The starting design was a helical minibinder of 94 residues, modelled against a YopX protein domain-containing protein from Pseudobutyrivibrio. All binding effects described here, and the structures behind them, were computed rather than measured.

Target sequence: MKELLSGRLTTYKGIEYYYWKDNDDNIDIYTWDKNKVDKTFTQISDEDETMYEKRVQLSEIGDIYEFNKLFTYKGSDININTTKQGQYFIFTYDSEIATKLGLKGEPIDRPGVMWYHAIIDKDDKDLEYVGEDRRKISL

Starting binder sequence: STLKSVKRLAKINQENKIFRDKLDEIQEIVSLISKGNYEEAKKILEERAKETDPEIFKNSLKTYLTIARNLLEIRKAKKSVFDYLEKLIEELDK

Backbone model:
Amino acid sequence: MKELLSGRLTTYKGIEYYYWKDNDDNIDIYTWDKNKVDKTFTQISDEDETMYEKRVQLSEIGDIYEFNKLFTYKGSDININTTKQGQYFIFTYDSEIATKLGLKGEPIDRPGVMWYHAIIDKDDKDLEYVGEDRRKISL
Amino acid sequence: STLKSVKRLAKINQENKIFRDKLDEIQEIVSLISKGNYEEAKKILEERAKETDPEIFKNSLKTYLTIARNLLEIRKAKKSVFDYLEKLIEELDK
Repeated sequence: MKELLSGRLTTYKGIEYYYWKDNDDNIDIYTWDKNKVDKTFTQISDEDETMYEKRVQLSEIGDIYEFNKLFTYKGSDININTTKQGQYFIFTYDSEIATKLGLKGEPIDRPGVMWYHAIIDKDDKDLEYVGEDRRKISL
Repeated sequence: STLKSVKRLAKINQENKIFRDKLDEIQEIVSLISKGNYEEAKKILEERAKETDPEIFKNSLKTYLTIARNLLEIRKAKKSVFDYLEKLIEELDK
């Protein structure tokens, strides 16, 4: 079952969902967990997965949180997200961590900023989950 | 434990903010293309490429799309929208 490693969360009727606001200020809650949904949710299927979503009003949801699942890779803090193929994209902007981990670097469109990254398998033995940070955000 | 933990978390949050700000920018361009605002989407990409190095901008954006396509496709953007965006990106150094 697909899970985000970072993003936004809220509650709807006491249940936690991922949160999305489009560029027209429409709010959708969503999940890949079929046990959290009923017939009022819309199913959106792609090649491998079904996502369930529901358009909601701001008045129907609780506080909104930004969250990051925190990982170390070979003992160093790194940022992480998922690829479409179900692998992990690890990254940092820290050249000392990158040298220690052997990460490939490239410049980005911020002057003087290098971005270091690699793709690793989800079950990589050197990857360790160390907790989650949540921070309430204002809209 | 507290000062070290606060500094580690702040660094991780700063790095994720840089990453997420770029995803938000891509999402706005995808939204414009999805609505048929092709010229505005192209204009924004061209202006951003000029603010830095077009080759750097093009290459970094391709890397971001490796991840962003997963998220943006989940948010119902059609494959054709991503295909068009990839075409626009390839044209930036011309």

The binder lay mainly across the target's strands and neighboring loops. Its first helix ran past target Leu70, Asp77 and Asn79 to Phe91 and Trp115. Its third helix met target Phe89, Trp115 and the stretch from Glu106 to Asp109, and the following loop reached target Trp20, Tyr30 and Glu53. Each trial was built on, and compared with, the best design so far, called the incumbent.

Trial 1 changed binder Ile12, which rested against target Leu70 and Asp77, to Asp. The variant ranked far worse, and no reliable binding arrangement was found. The change probably cost a hydrophobic contact with target Leu70 while placing a negative charge beside target Asp77.

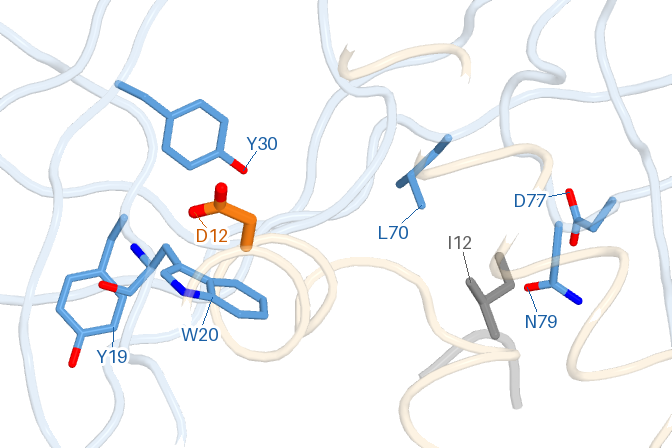
Ile12 to Asp, overlaid on the earlier pose near target Leu70 and Asp77, with the old side chain gray, the new one orange and target residues blue. Here and below, any dashes link polar atoms that lie close in one sampled model; a bond that most other predictions lack is treated as absent in the text.

Trial 2 combined binder Phe19 to Tyr with Asp21 to Gly. Phe19 lay against target Phe91 and Trp115, while Asp21 only grazed target Arg110. The modelled interface was essentially unchanged in rank, and the incumbent stayed. Tyr19 kept its aromatic partners and added target Phe89, while Gly21 made no lasting contact. Retaining a ring at 19 may explain why the pair was tolerated.

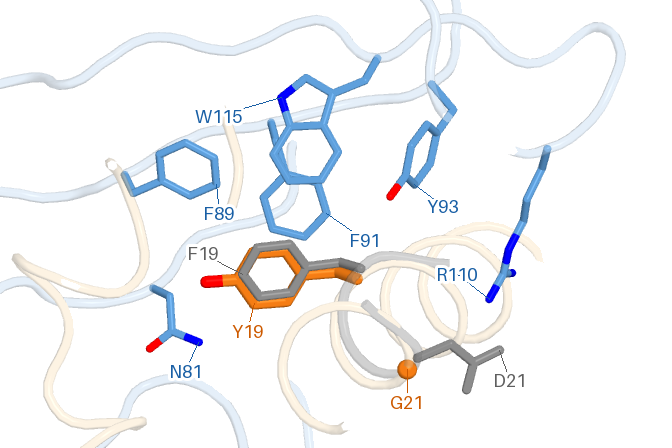
Phe19 to Tyr and Asp21 to Gly, with target Phe89, Phe91, Arg110 and Trp115.

In trial 3, binder Leu9, against target Asp133, went to Gln, and Lys11, salt-bridged to target Asp94, went to Ile. The modelled interface deteriorated sharply, leaving no trustworthy pose. Ile cannot form that salt bridge and Gln is more polar than Leu, so either change could have been responsible.

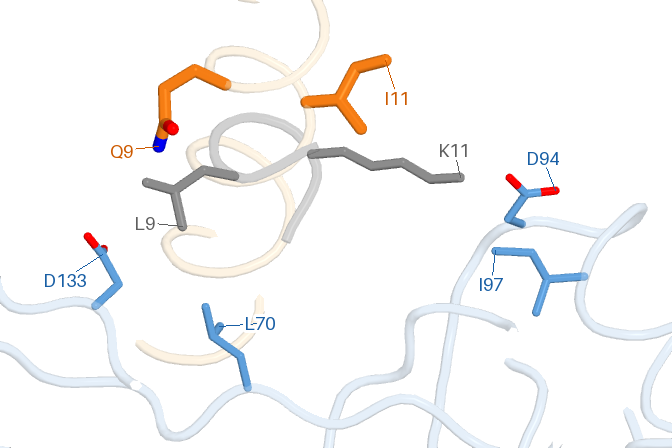
Lys11 to Ile and Leu9 to Gln, overlaid on the earlier pose with target Leu70, Asp94, Ile97 and Asp133.

Trial 4 took binder Arg48 to Val and Thr63 to Val. Arg48 had no persistent target partner, whereas Thr63 touched target Phe89, Trp115 and His117 and hydrogen-bonded to Glu106. The pair was computed to be strongly unfavorable, and the binder could not be placed with confidence. Val resembles Thr in shape but lacks its hydroxyl, so losing a polar partner for target Glu106 may have contributed.

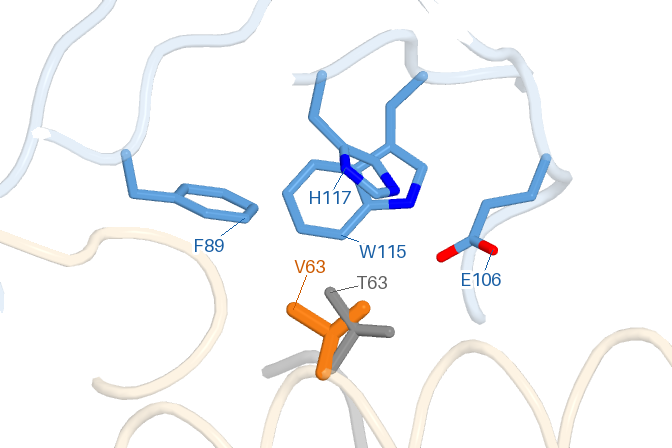
Thr63 to Val, with target Phe89, Glu106, Trp115 and His117.

Trial 5 changed binder Leu71, a loop residue that just brushed target Leu4, to Glu. It ranked about level with the incumbent and was not kept. Glu71 hydrogen-bonded to target Asn81, while binder Asn16 traded a bond with target Asn79 for one with Asn68. Gains and losses seemingly balanced.

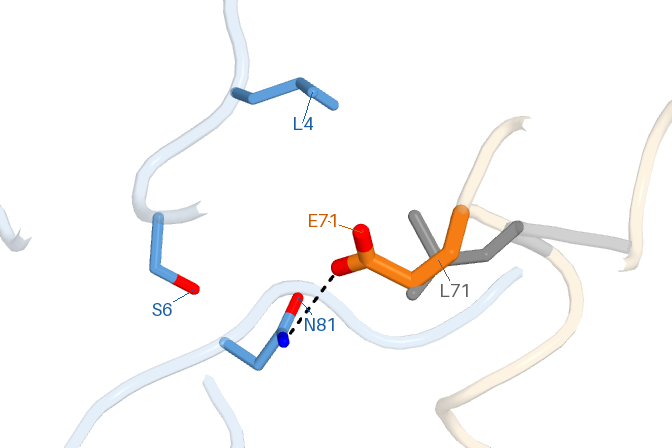
Leu71 to Glu, with target Leu4, Ser6 and Asn81.

Trial 6 paired binder Thr63 to Glu with Ile74 to Arg. Thr63 held its hydrogen bond to target Glu106, and Ile74 had no regular contact. The design ranked much worse and yielded no dependable pose. Repulsion between the new carboxylate and target Glu106 was a plausible cause, although Arg74 may have shared the blame.

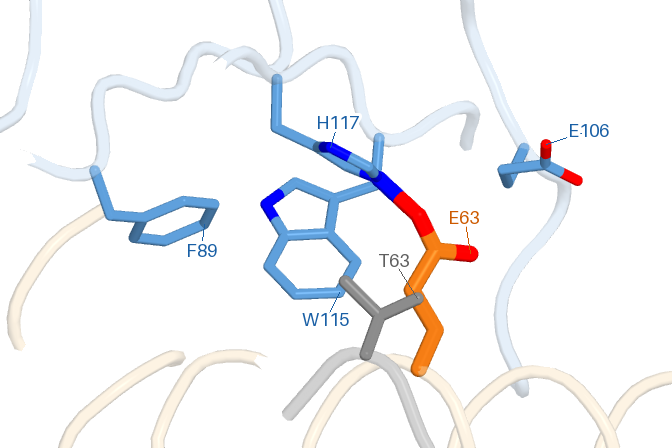
Thr63 to Glu, with target Phe89, Glu106, Trp115 and His117.

Trial 7 changed binder Glu28, at the fringe of target Asn23, to Arg. The modelled interface improved, and this became the incumbent. Arg28 lay against target Asn23 with a hydrogen bond involving the backbone, and binder Tyr64 gained a bond to target Tyr93. Longer reach probably helped, as may a positive charge near the target's acidic Asp22 and Asp24.

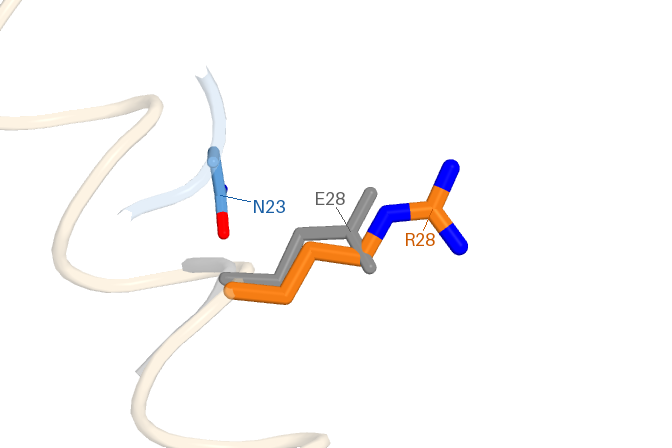
Glu28 to Arg, beside target Asn23.

Trial 8 tried binder Phe19 to Tyr with Ile74 to Met. Phe19 now nestled among target Phe89, Phe91 and Trp115, and Ile74 skimmed target Lys84. The combination was computed to be unfavorable and was dropped. Met74 reached target Trp32, but Tyr19 kept only Phe91, and the hydrogen bonds gained in trial 7 disappeared. Since Tyr19 had been tolerated earlier, its effect may have depended on context, or Met74 may have caused the loss.

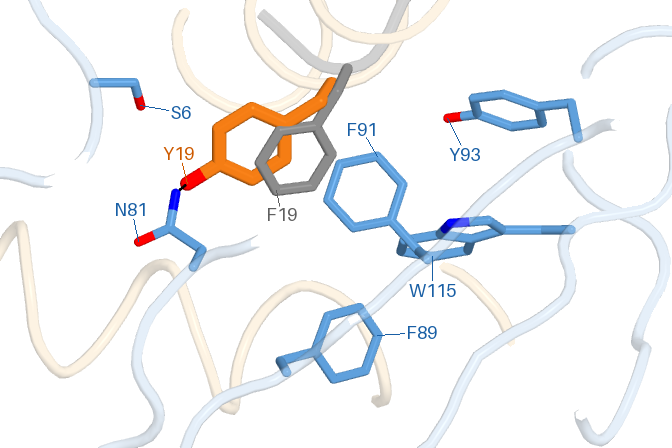
Phe19 to Tyr, with target Phe89, Phe91, Tyr93 and Trp115.

Trial 9 changed binder Phe19 to Ile alone, in the same aromatic cluster. This ranked worse than the incumbent. Ile19 retained target Phe91 and Trp115 but lost Phe89, and binder Glu15 lost its hydrogen bonds to target Thr92 and the Tyr93 backbone. A shorter, branched side chain apparently filled the site less well than a flat ring, despite being hydrophobic.

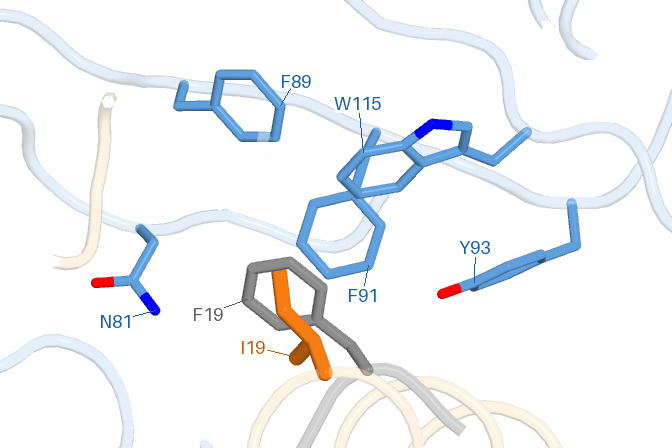
Phe19 to Ile, with target Phe89, Phe91, Tyr93 and Trp115.

Trial 10 changed binder Lys11, the salt-bridge partner of target Asp94, to Phe, and Phe57, against target Asp109, to Tyr. The modelled interface deteriorated, so neither was retained. Tyr57 kept the old contact, while Phe11 settled on target Asp77 and Ile97. As in trial 3, a hydrophobic residue at 11 gave up the charge pair, a likely cost that neither trial isolated.

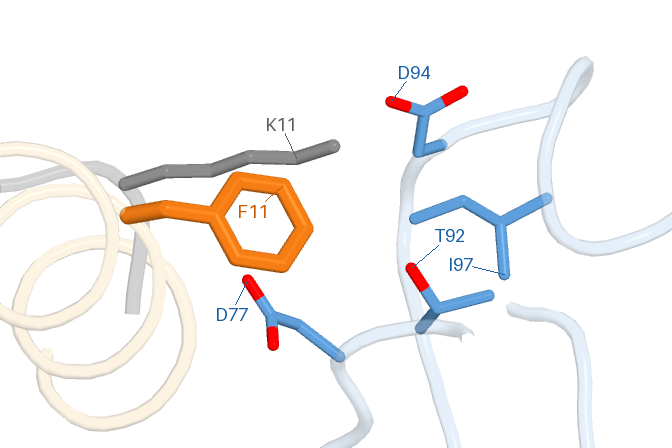
Lys11 to Phe, with target Asp77, Thr92, Asp94 and Ile97.

Trial 11 brought binder Ile56 to Leu and Ile74 to Phe. Ile56 sat on target Pro107 and Ile108, and Ile74 was marginally in touch with target Lys84. The pair was computed to be favorable and entered the incumbent alongside Arg28. Leu56 extended its contacts to target Asp109, whose backbone gained a hydrogen bond from binder Ser60, and Phe74 met target Trp20. Either a closer fit to the loop or the new aromatic contact could have outweighed Arg28 losing hold of target Asn23.

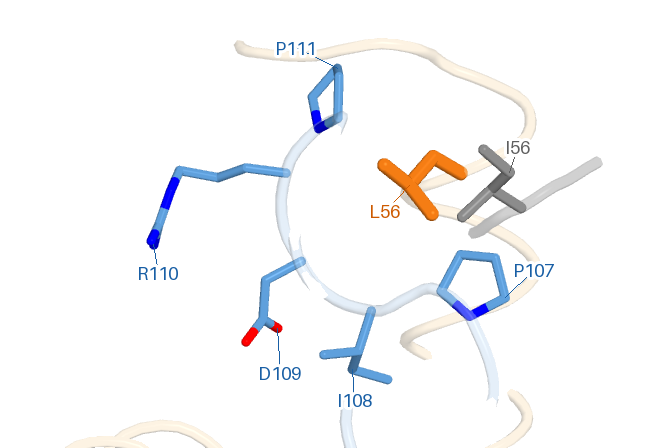
Ile56 to Leu, with target Pro107, Ile108 and Asp109.

Trial 12 changed binder Leu71 to Ser. The Leu now lightly touched target Asn81 through Lys84, as well as Phe89. The variant ranked worse and was set aside. Ser71 only skirted target Thr82 and Lys84. Because Glu had been tolerated here in an earlier design, lost reach seemed a likelier explanation than added polarity.

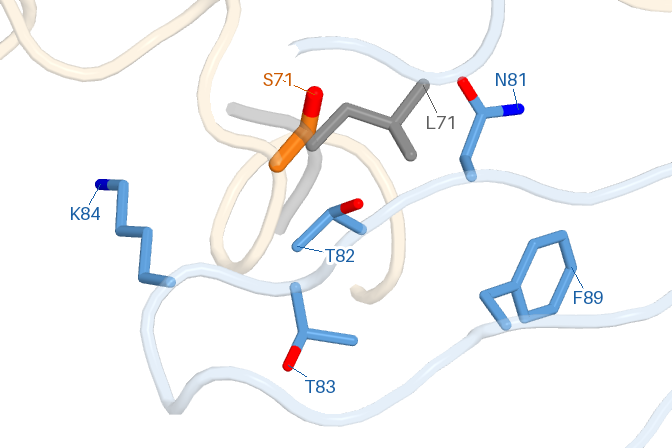
Leu71 to Ser, with target Asn81, Thr82, Thr83, Lys84 and Phe89.

Trial 13 combined binder Thr63 to His with Asn70 to Leu. Thr63 then leaned on target Glu106 and Trp115, and Asn70 shared a backbone-to-backbone hydrogen bond with target Lys84. The modelled interface improved, and both changes were carried forward. His63 contacted only Glu106, Leu70 of the binder kept the backbone bond, and binder Leu71 settled against target Phe89. His, polar and usually uncharged like Thr, may suit this spot, but the contacts did not reveal which change helped.

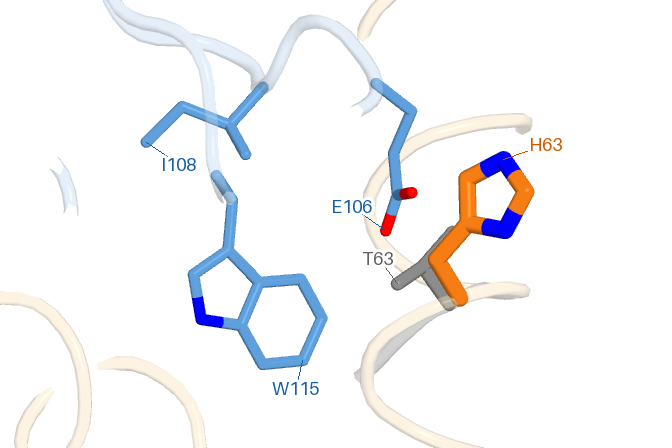
Thr63 to His, with target Glu106, Ile108 and Trp115.

Trial 14 took binder Asn16 to Phe and Leu72 to Glu. Asn16 hydrogen-bonded to target Asn68 and Asn79, while Leu72 lay among target Lys2, Leu4, Trp32, Thr82 and Lys84. The result ranked far below the incumbent. Phe16 spread over target Ser6 and Glu66 through Asn68 without those hydrogen bonds. Glu72 kept most of its neighbors and formed a salt bridge with target Lys2. The lost bonds, or a charge beside target Leu4 and Trp32, probably cost more than the new contacts returned.

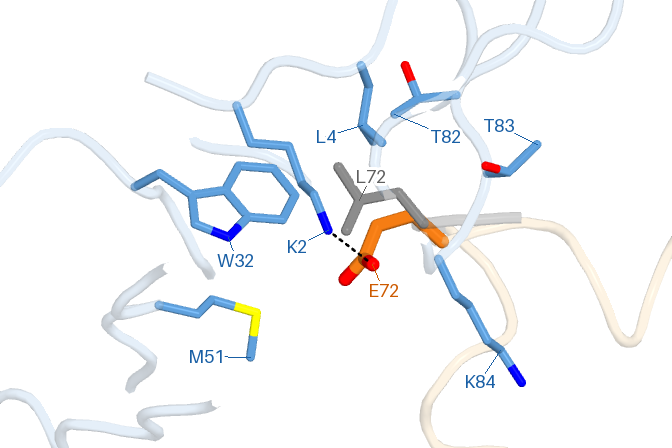
Leu72 to Glu, with target Lys2, Leu4, Trp32, Thr82 and Lys84.

Trial 15 changed binder Leu72 to Pro and Arg75 to Gln. Besides its side-chain contacts, Leu72 bonded backbone to backbone with target Thr82, while Arg75 touched target Tyr30 and Met51 and salt-bridged Glu53. The pair was computed to be roughly neutral, leaving the incumbent in place. Pro72, which has no amide hydrogen, lost the backbone bond but stayed on target Leu4 and Trp32. Gln75 hydrogen-bonded to target Lys2, Trp32, Asp46 and the Glu49 backbone, perhaps making up for the lost salt bridge.

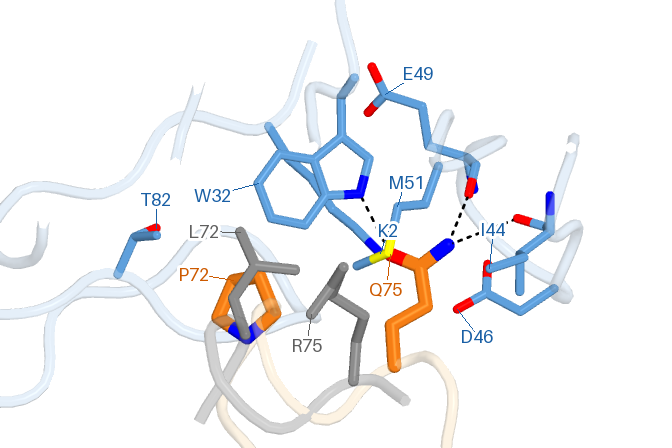
Leu72 to Pro and Arg75 to Gln, with target Lys2, Trp32, Asp46, Glu49, Met51 and Thr82.

Trial 16 changed binder Ile12 to Arg and Phe57 to Asp. Ile12 by now made only glancing contact with target Leu70 and Asp77 through Asn79, as did Phe57 with target Asp109. The modelled interface deteriorated greatly, and the pair was discarded. Arg12 salt-bridged target Asp77 and bonded to the Phe71 backbone, but Asp57 found no stable partner, and binder Arg48 lost a salt bridge to target Asp109. Position 12 may tolerate charge of either sign poorly, or Asp57 may have repelled target Asp109.

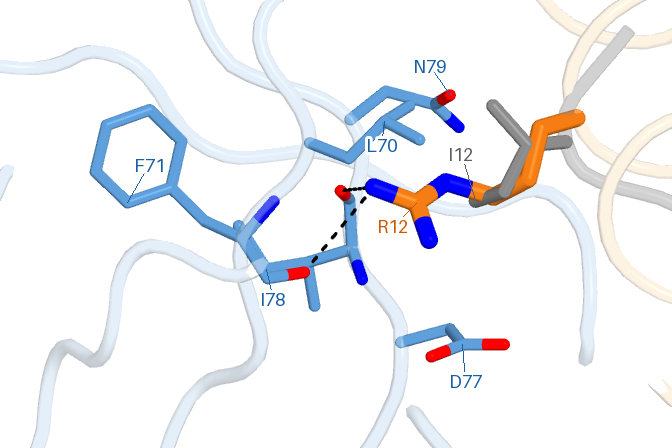
Ile12 to Arg, with target Leu70, Phe71, Asp77, Ile78 and Asn79.

Trial 17 changed binder Arg20 to Asp and His63 to Arg. Arg20 salt-bridged target Glu66, though close to the like-charged target Arg8, and His63 rested on target Glu106. The changes were computed to be highly unfavorable and were not adopted. Asp20 faced target Glu66 with the same charge, while Arg63 moved to target Tyr93, Ile108 and Trp115. Turning attraction into repulsion at 20 was a likely cause, though Arg63 leaving Glu106 may also have mattered.

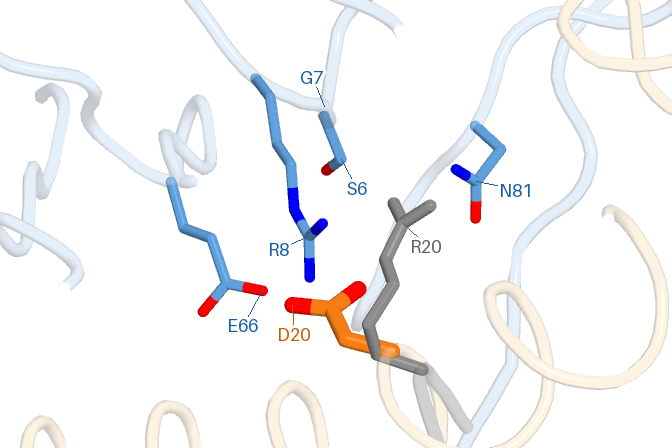
Arg20 to Asp, with target Ser6, Arg8 and Glu66.

The best design overall came from trial 13 and carried Glu28 to Arg, Ile56 to Leu, Thr63 to His, Asn70 to Leu and Ile74 to Phe. It ranked far better than the start, with a confidently predicted interface.

Final binder sequence: STLKSVKRLAKINQENKIFRDKLDEIQRIVSLISKGNYEEAKKILEERAKETDPELFKNSLKHYLTIARLLLEFRKAKKSVFDYLEKLIEELDK

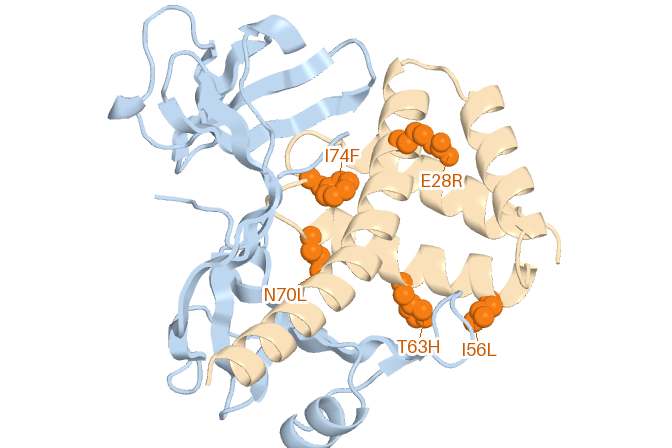
The final complex, with the target pale blue, the binder pale orange and side chains that differ from the start as orange spheres.

For this target, the predictions favored a hydrophobic center with well-matched polar partners around it. The center was an aromatic ring, most reliably Phe, at binder position 19, meeting target Phe89, Phe91 and Trp115 with support from binder Tyr64 and Ile67. Along the first helix, the preferred designs kept Ile12 near target Leu70, hydrogen bonders at 15 and 16 for target Thr92, Asn79 and Asn68, and positive residues at 11 and 20 for target Asp94 and Glu66. Arg was favored over Glu at 28, although its contact did not last.

Further along the binder, the predictions favored Leu56 on the target's Pro107 to Asp109 stretch, His or Thr at 63 beside target Glu106, a side chain longer than Ser at 71, a nonpolar residue at 72 against target Leu4 and Trp32, and Phe74 on target Trp20. Apart from those at 12, 19, 28 and 71, the changes were tested only in pairs, so their individual effects remained inferences. The patterns to avoid were acidic side chains beside target Asp77, Glu66, Glu106 or Asp109, and hydrophobic replacements that gave up the first helix's salt bridges or hydrogen bonds.